The chemical problem at this site on translation initiation factor 1A, from Methanobacteriales, was how to grip a surface crowded with charge. Glutamates, arginines and lysines surround a few hydrophobic side chains, and a binder has to replace the hydrogen bonds that these charged groups would otherwise make with water.

Target sequence: MKKSNNKNNHKNNHNNNQGGENIRVRSPRRGEIPGVVEQILGHGKLKVRCNDKQIRLCRIPGKMKKRIWIREGDVVLVKPWDFQSDEKADVIWRYTRTEANYLERRGFLKI

Starting nanobody: EVQLVESGGGLVQPGGSLRLSCAASGFDFRLYSMSWVRQAPGKGLEWIGRIGIIGYTAYNPSLKSLVTISRDNSKNTLYLQMNSLRAEDTATYYCARGLFYDSDDPNDLDGLDYWGQGTTVTVSS

In silico complex, binder last:
Amino acid sequence: MKKSNNKNNHKNNHNNNQGGENIRVRSPRRGEIPGVVEQILGHGKLKVRCNDKQIRLCRIPGKMKKRIWIREGDVVLVKPWDFQSDEKADVIWRYTRTEANYLERRGFLKI
Amino acid sequence: EVQLVESGGGLVQPGGSLRLSCAASGFDFRLYSMSWVRQAPGKGLEWIGRIGIIGYTAYNPSLKSLVTISRDNSKNTLYLQMNSLRAEDTATYYCARGLFYDSDDPNDLDGLDYWGQGTTVTVSS
């Protein structure tokens, strides 16, 4: 019996694998931290409780702010600033609920 | 002020079932993982399981077949369903709020920052 070849999973097959197609979720890379939005502060600022036990004041980049509406309870990916890295970060991604479910099941979300 | 109030404990016969509730207030319940922990008389704390902010559950492997954790964010309530109860399940059952957790250590209680007062379950004939 011939196997469908649209699936292409490498190391992460057990994480999000389904038959015929890969599902891509923006995974945290080195220096990137998932978190939950605790509060919208206005003016493109958020309070985010992050996987590394820090609560950060995060900025939404202007380009993202025009395209994406972030709400309390959303799961985001942040990049801490080089200066005040425990306290400040930029938002680099907002996860959909399906993507956040994937992160939680795979242990990427520790909050 | 953060408050967690467990309820639903009581006397139950062996083989019976019981559902515990935990009413949460003073914080945004939907933003925190939540855990159930129990303490049998004269014993240490035993982590039962947790439910994450998206709804994923993780359980103590020794209890996984007996318990189901759920949450209702619209009611700020955490639930523990227990089935096929035995005398050794007699304990005080606590709910606790998770600030963080380590997925590799099911007995890691360090991330639980607020605890309820507990509700007592007695399994006896």

None of these binders was made or tested, so structures and outcomes alike are computed. Numbering runs sequentially along each chain, not by an antibody scheme.

## Step 1: Positions 31 and 103

When glutamine went in place of Leu31 and leucine in place of Ser103, predicted affinity fell. Leu31 had rested against target Glu38 and hydrogen-bonded through its backbone to target Arg49, whereas Ser103 only grazed target Gly107. The variant could not be placed reliably, and the starting design stayed.

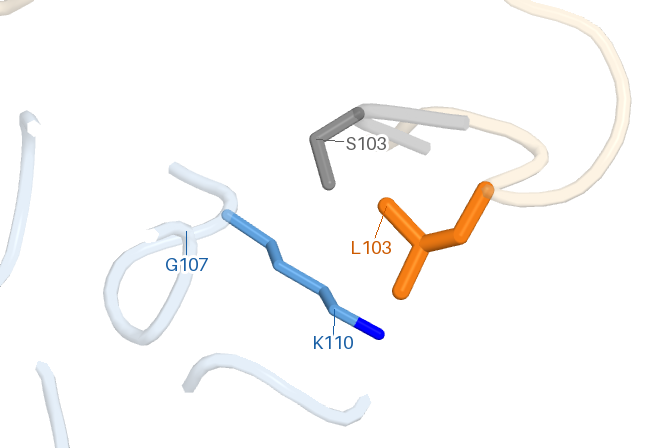
Leucine (new, orange) in place of Ser103 (old, gray), overlaid on the earlier pose near target Gly107 and Lys110 (blue). These views use one predicted model apiece and draw its polar contacts as dashes; the discussion ignores those that don't recur across predictions.

## Step 2: Positions 32 and 53

With tryptophan in place of Tyr32 and glutamate in place of Ile53, modelled binding was reduced. Tyr32 had lain against target Arg49, and Ile53 against target Val36, with its backbone bonded to target Glu104. No dependable pose emerged. A carboxylate would plausibly be unwelcome between a valine and a glutamate, though the tryptophan may also have contributed.

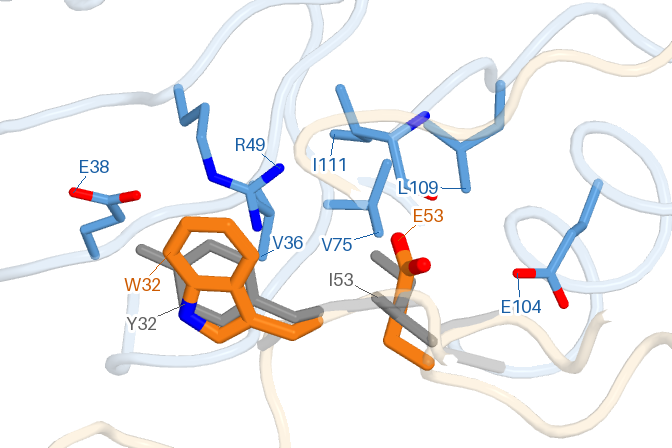
Glutamate at 53 and tryptophan at 32, overlaid on the earlier pose near target Val36, Arg49 and Glu104.

## Step 3: Position 31

If glutamine alone were put in place of Leu31, the prediction ran, binding would be compromised. This swap therefore did harm without its partner from step 1. The pose was uncertain, but I suspect the polar amide was a poor substitute for leucine against the aliphatic stem of target Glu38.

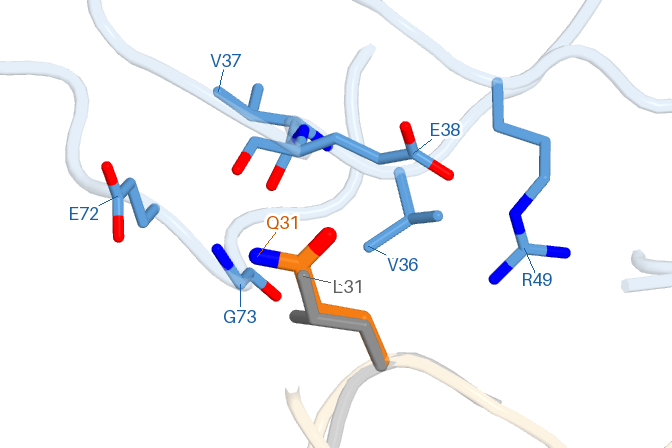
Glutamine in place of Leu31, overlaid on the earlier pose near target Glu38 and Arg49.

## Step 4: Position 56

Isoleucine in place of Tyr56 came back with predicted affinity down. The tyrosine had leaned on target Glu104 and Arg105, with a backbone hydrogen bond to the glutamate. A beta-branched residue may have strained this part of CDR2, although there was no trustworthy pose to check.

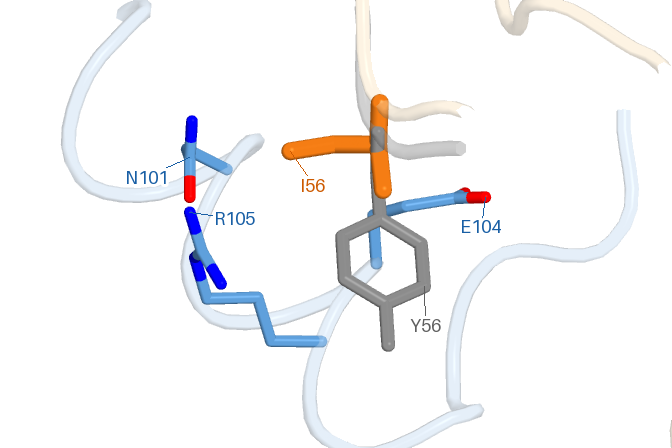
Isoleucine in place of Tyr56, beside target Asn101, Glu104 and Arg105.

## Step 5: Positions 56 and 100

With serine in place of Tyr56 and tyrosine in place of Phe100, computed binding was better, and this became the running best. Serine gave up the contact with target Arg105, but kept those with target Glu104 and added a side-chain hydrogen bond to it. Tyr100 sat against target Lys53 as phenylalanine had. The hydroxyl-carboxylate pairing is an attractive explanation, but neither swap was tried alone.

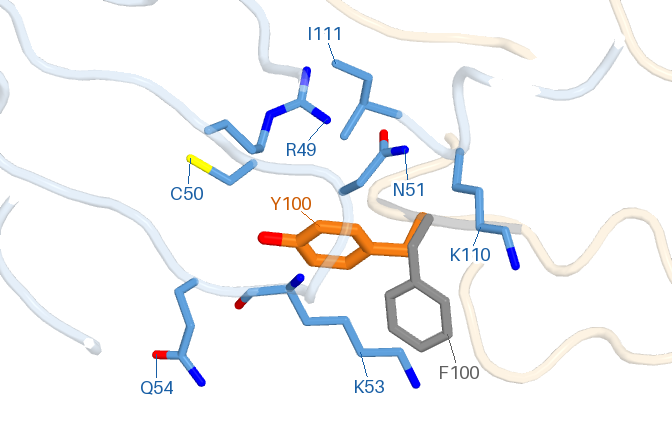
Tyrosine in place of Phe100, near target Arg49, Lys53 and Ile111.

## Step 6: Positions 31, 56 and 100

Alanine in place of Leu31, glycine in place of Ser56 and phenylalanine in place of Tyr100 left the predicted hold far looser than that of the running best. Both new hydroxyls were gone, along with the leucine that met target Glu38. The variant found no convincing pose, and the loss could not be apportioned.

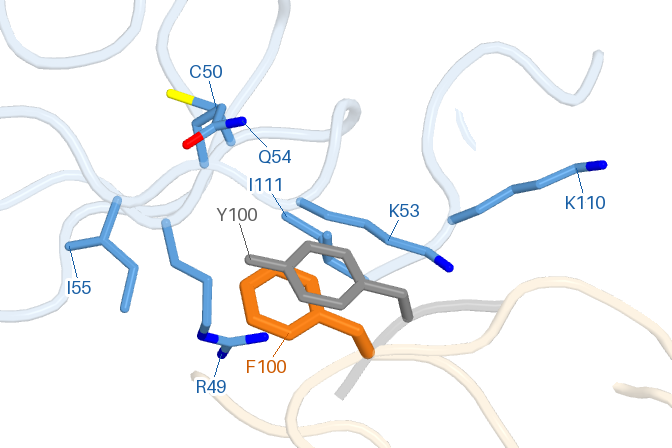
Phenylalanine in place of Tyr100, near target Arg49, Lys53 and Ile111.

## Step 7: Positions 31, 98 and 108

Putting alanine in place of Leu31, valine in place of Gly98 and glycine in place of Asp108 made predicted affinity fall steeply. Of the original residues, only Leu31 had touched the target steadily. With no reliable new pose, the contacts did not explain so large a drop.

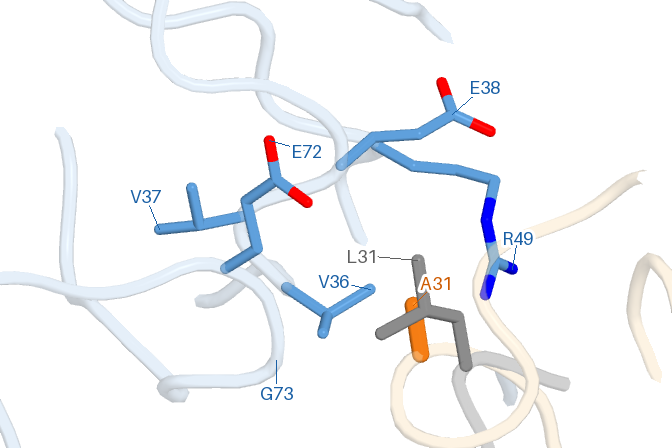
Alanine in place of Leu31, near target Glu38, Arg49 and Glu72.

## Step 8: Positions 32, 33 and 100

With glutamate in place of Tyr32, phenylalanine in place of Ser33 and aspartate in place of Tyr100, expected binding was greatly reduced. The tyrosines had lain against target Arg49 and Lys53 respectively, and Ser33 had brushed target Ile111. Acids might look like natural partners for those bases, but they lack a ring's broad packing face, and phenylalanine may have added crowding. Without a credible pose, both ideas remained conjecture.

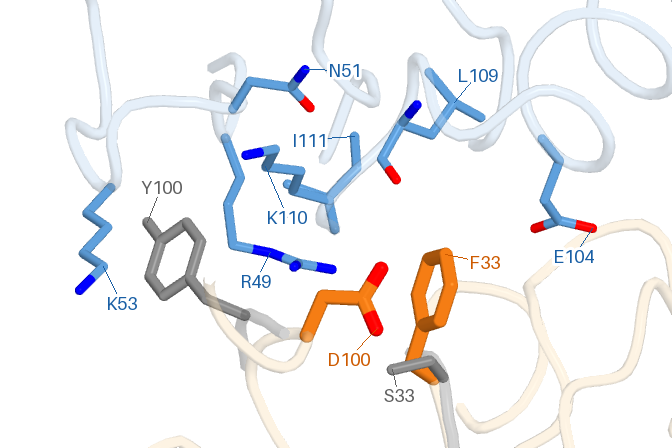
Aspartate at 100 and phenylalanine at 33, overlaid on the earlier pose near target Arg49, Lys53 and Ile111.

## Step 9: Positions 33 and 54

Lysine in place of Ser33 and methionine in place of Ile54 were predicted to compromise binding. Lysine still only skimmed target Ile111, and Met54 kept the old packing while adding a backbone bond to target Asn101. In CDR3, however, Leu99 lost its hydrogen bond to target Arg49, and Tyr101 those to target Leu109 and Lys110. These losses probably outweighed the gains in the other loops.

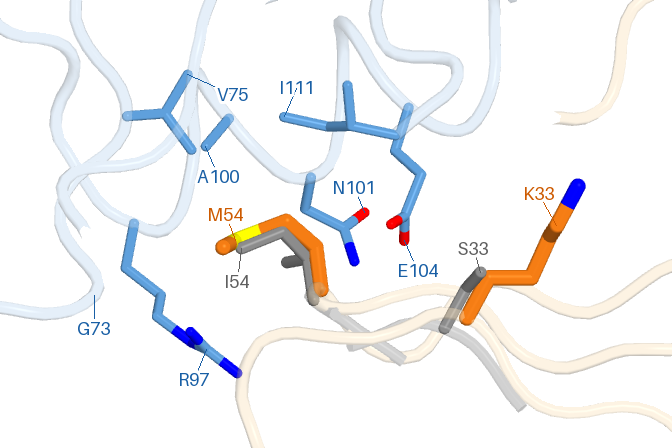
Methionine at 54 and lysine at 33, near target Asn101, Glu104 and Ile111.

## Step 10: Position 108

Glycine in place of Asp108 came back with predicted affinity up, and was carried forward. Neither residue made steady contact with the target, so the interface offered no explanation. Removing a charge or freeing the CDR3 backbone may have helped. The same swap had been in step 7, where the combination hid any benefit.

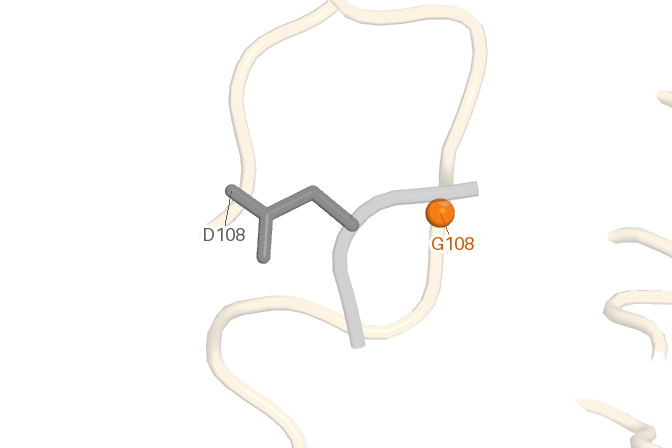
Glycine in place of Asp108, with the old binder overlaid on the new pose and no target residue close enough to draw.

## Step 11: Positions 28 and 31

With threonine in place of Asp28 and alanine in place of Leu31, modelled binding was better, and both were kept. Asp28 had sat near the like charge of target Glu72, whereas neutral threonine nestled against that residue and bonded to the backbone of target Glu38. Ala31 retained the backbone bond to target Arg49, while binder Tyr32 took over the Glu38 packing and added a hydrogen bond there. Relief of repulsion plausibly helped, even though binder Arg30 lost its salt bridge to Glu72. Alanine's own contribution was not isolated.

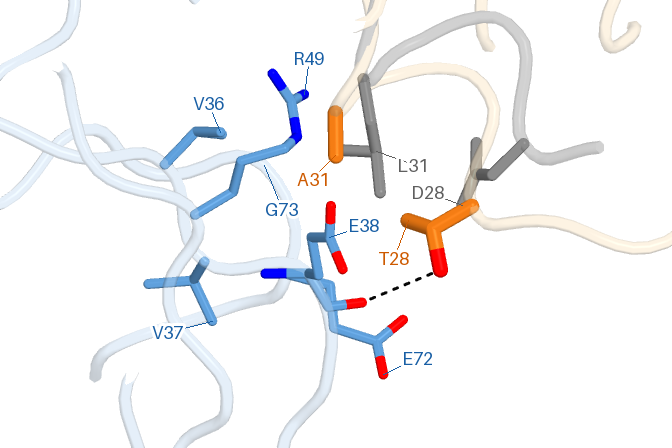
Alanine at 31 and threonine at 28, near target Glu38, Arg49 and Glu72.

## Step 12: Positions 31 and 99

Leucine in place of Ala31 and aspartate in place of Leu99 left the computed hold much looser. Both positions kept their backbone bonds to target Arg49. Leu31 now pressed on target Glu72, and binder Arg30 regained its salt bridge, but binder Thr28 lost its contacts. Either displacing the threonine or partly desolvating the aspartate could have been costly.

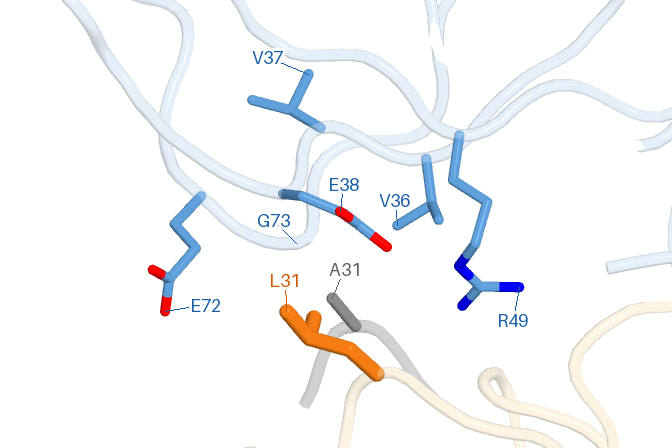
Leucine in place of Ala31, near target Glu38, Arg49 and Glu72.

## Step 13: Position 98

When tryptophan went in place of Gly98, predicted affinity fell. A glancing contact with target Arg49 gave way to one with target Ile111. Binder Ser33 gained a hydrogen bond to Ile111, but binder Tyr101 lost its packing there, and binder Asp102 its salt bridge to target Lys110. The indole seems to have disturbed CDR3 while contributing little itself.

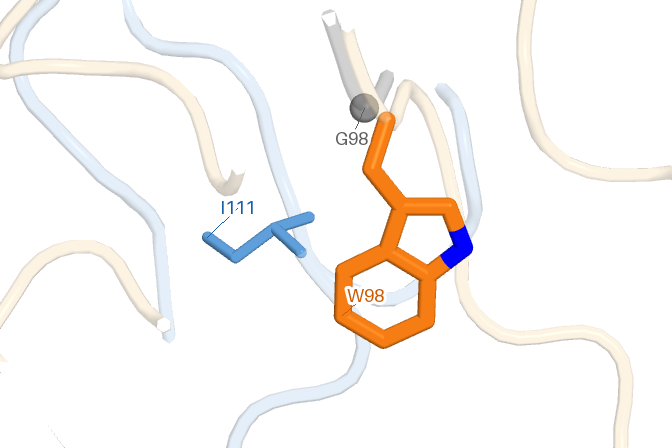
Tryptophan in place of Gly98, beside target Ile111.

## Step 14: Position 53

With proline in place of Ile53, expected binding was reduced. Packing against target Val36 dwindled to a light touch, and the backbone bond to target Glu104 disappeared. Proline has no amide hydrogen to donate, which probably explains part of the loss.

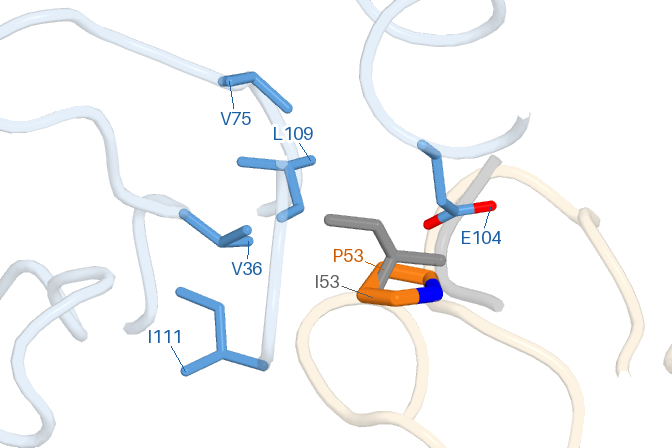
Proline in place of Ile53, near target Val36, Glu104 and Ile111.

## Step 15: Positions 55 and 56

Histidines in place of both Gly55 and Ser56 were predicted to impair binding. His56 found a hydrogen bond to target Asn101, and His55 scarcely reached target Arg97, but binder residues 53 through 56 all lost their backbone bonds to target Glu104. The larger side chains likely kept the loop from closing around that carboxylate.

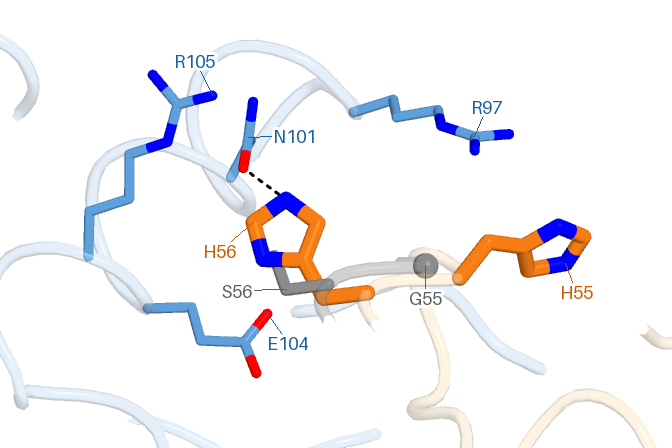
Histidines at 55 and 56, near target Arg97, Asn101 and Glu104.

## Step 16: Positions 53, 54 and 98

Leucine in place of Ile53, alanine in place of Ile54 and valine in place of Gly98 came back with predicted affinity up, and were kept. Leu53 preserved the old contacts and also reached target Ile111. Ala54 added backbone bonds to target Arg97 and Asn101, perhaps because a smaller side chain let the loop approach the helix. Val98, like glycine, hardly met target Arg49. Elsewhere, binder Arg30 gained a salt bridge to target Asp74, while binder Asp102 lost its bridge to target Lys110. No single swap could be credited.

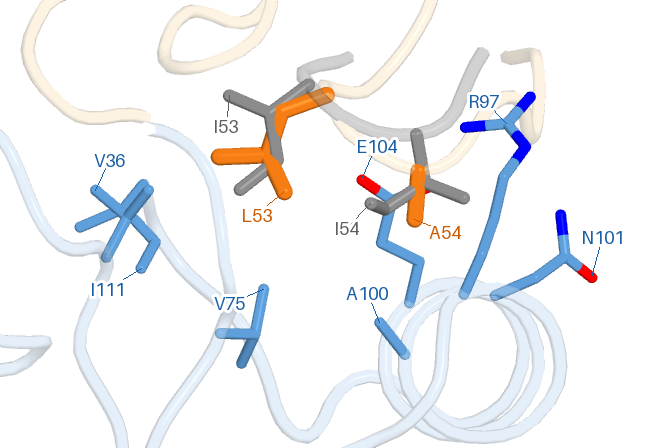
Alanine at 54 and leucine at 53, near target Val36, Arg97, Asn101, Glu104 and Ile111.

## The overall best and what the target favored

The step 16 design ranked highest, with a confidently modelled interface and predicted binding far better than at the start. It carried Thr28, Ala31, Leu53, Ala54, Ser56, Val98, Tyr100 and Gly108.

Final sequence: EVQLVESGGGLVQPGGSLRLSCAASGFTFRAYSMSWVRQAPGKGLEWIGRIGLAGSTAYNPSLKSLVTISRDNSKNTLYLQMNSLRAEDTATYYCARVLYYDSDDPNGLDGLDYWGQGTTVTVSS

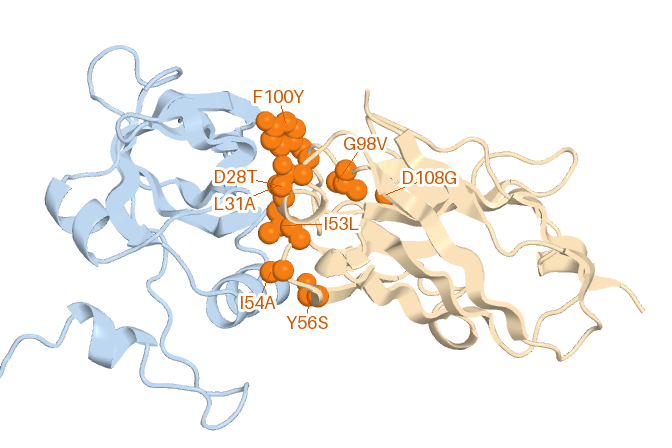
The whole final complex, with the target pale blue, the binder pale orange and side chains that differ from the start as orange spheres.

The predictions favored a CDR2 whose backbone cradled target Glu104: an aliphatic residue at 53 against target Val36 and Ile111, alanine at 54, glycine at 55 and a small hydroxyl at 56. In CDR1, they favored a neutral polar residue at 28 beside target Glu72, paired with alanine at 31, while Arg30 met target Asp74. Target Arg49 was held by the binder's backbone at 31 and 99 and by tyrosine rings at 32 and 100, and binder Tyr101 secured the target's C-terminal residues. Away from the interface, glycine was preferred to aspartate at 108.

Single swaps argued against glutamine at 31, proline at 53, isoleucine at 56 and tryptophan at 98. Less certainly, because they were tried only in combinations, the predictions also disfavored histidines at 55 and 56, large residues at 33, and acids at 32, 53, 99 or 100, even where a positive charge on the target lay close by.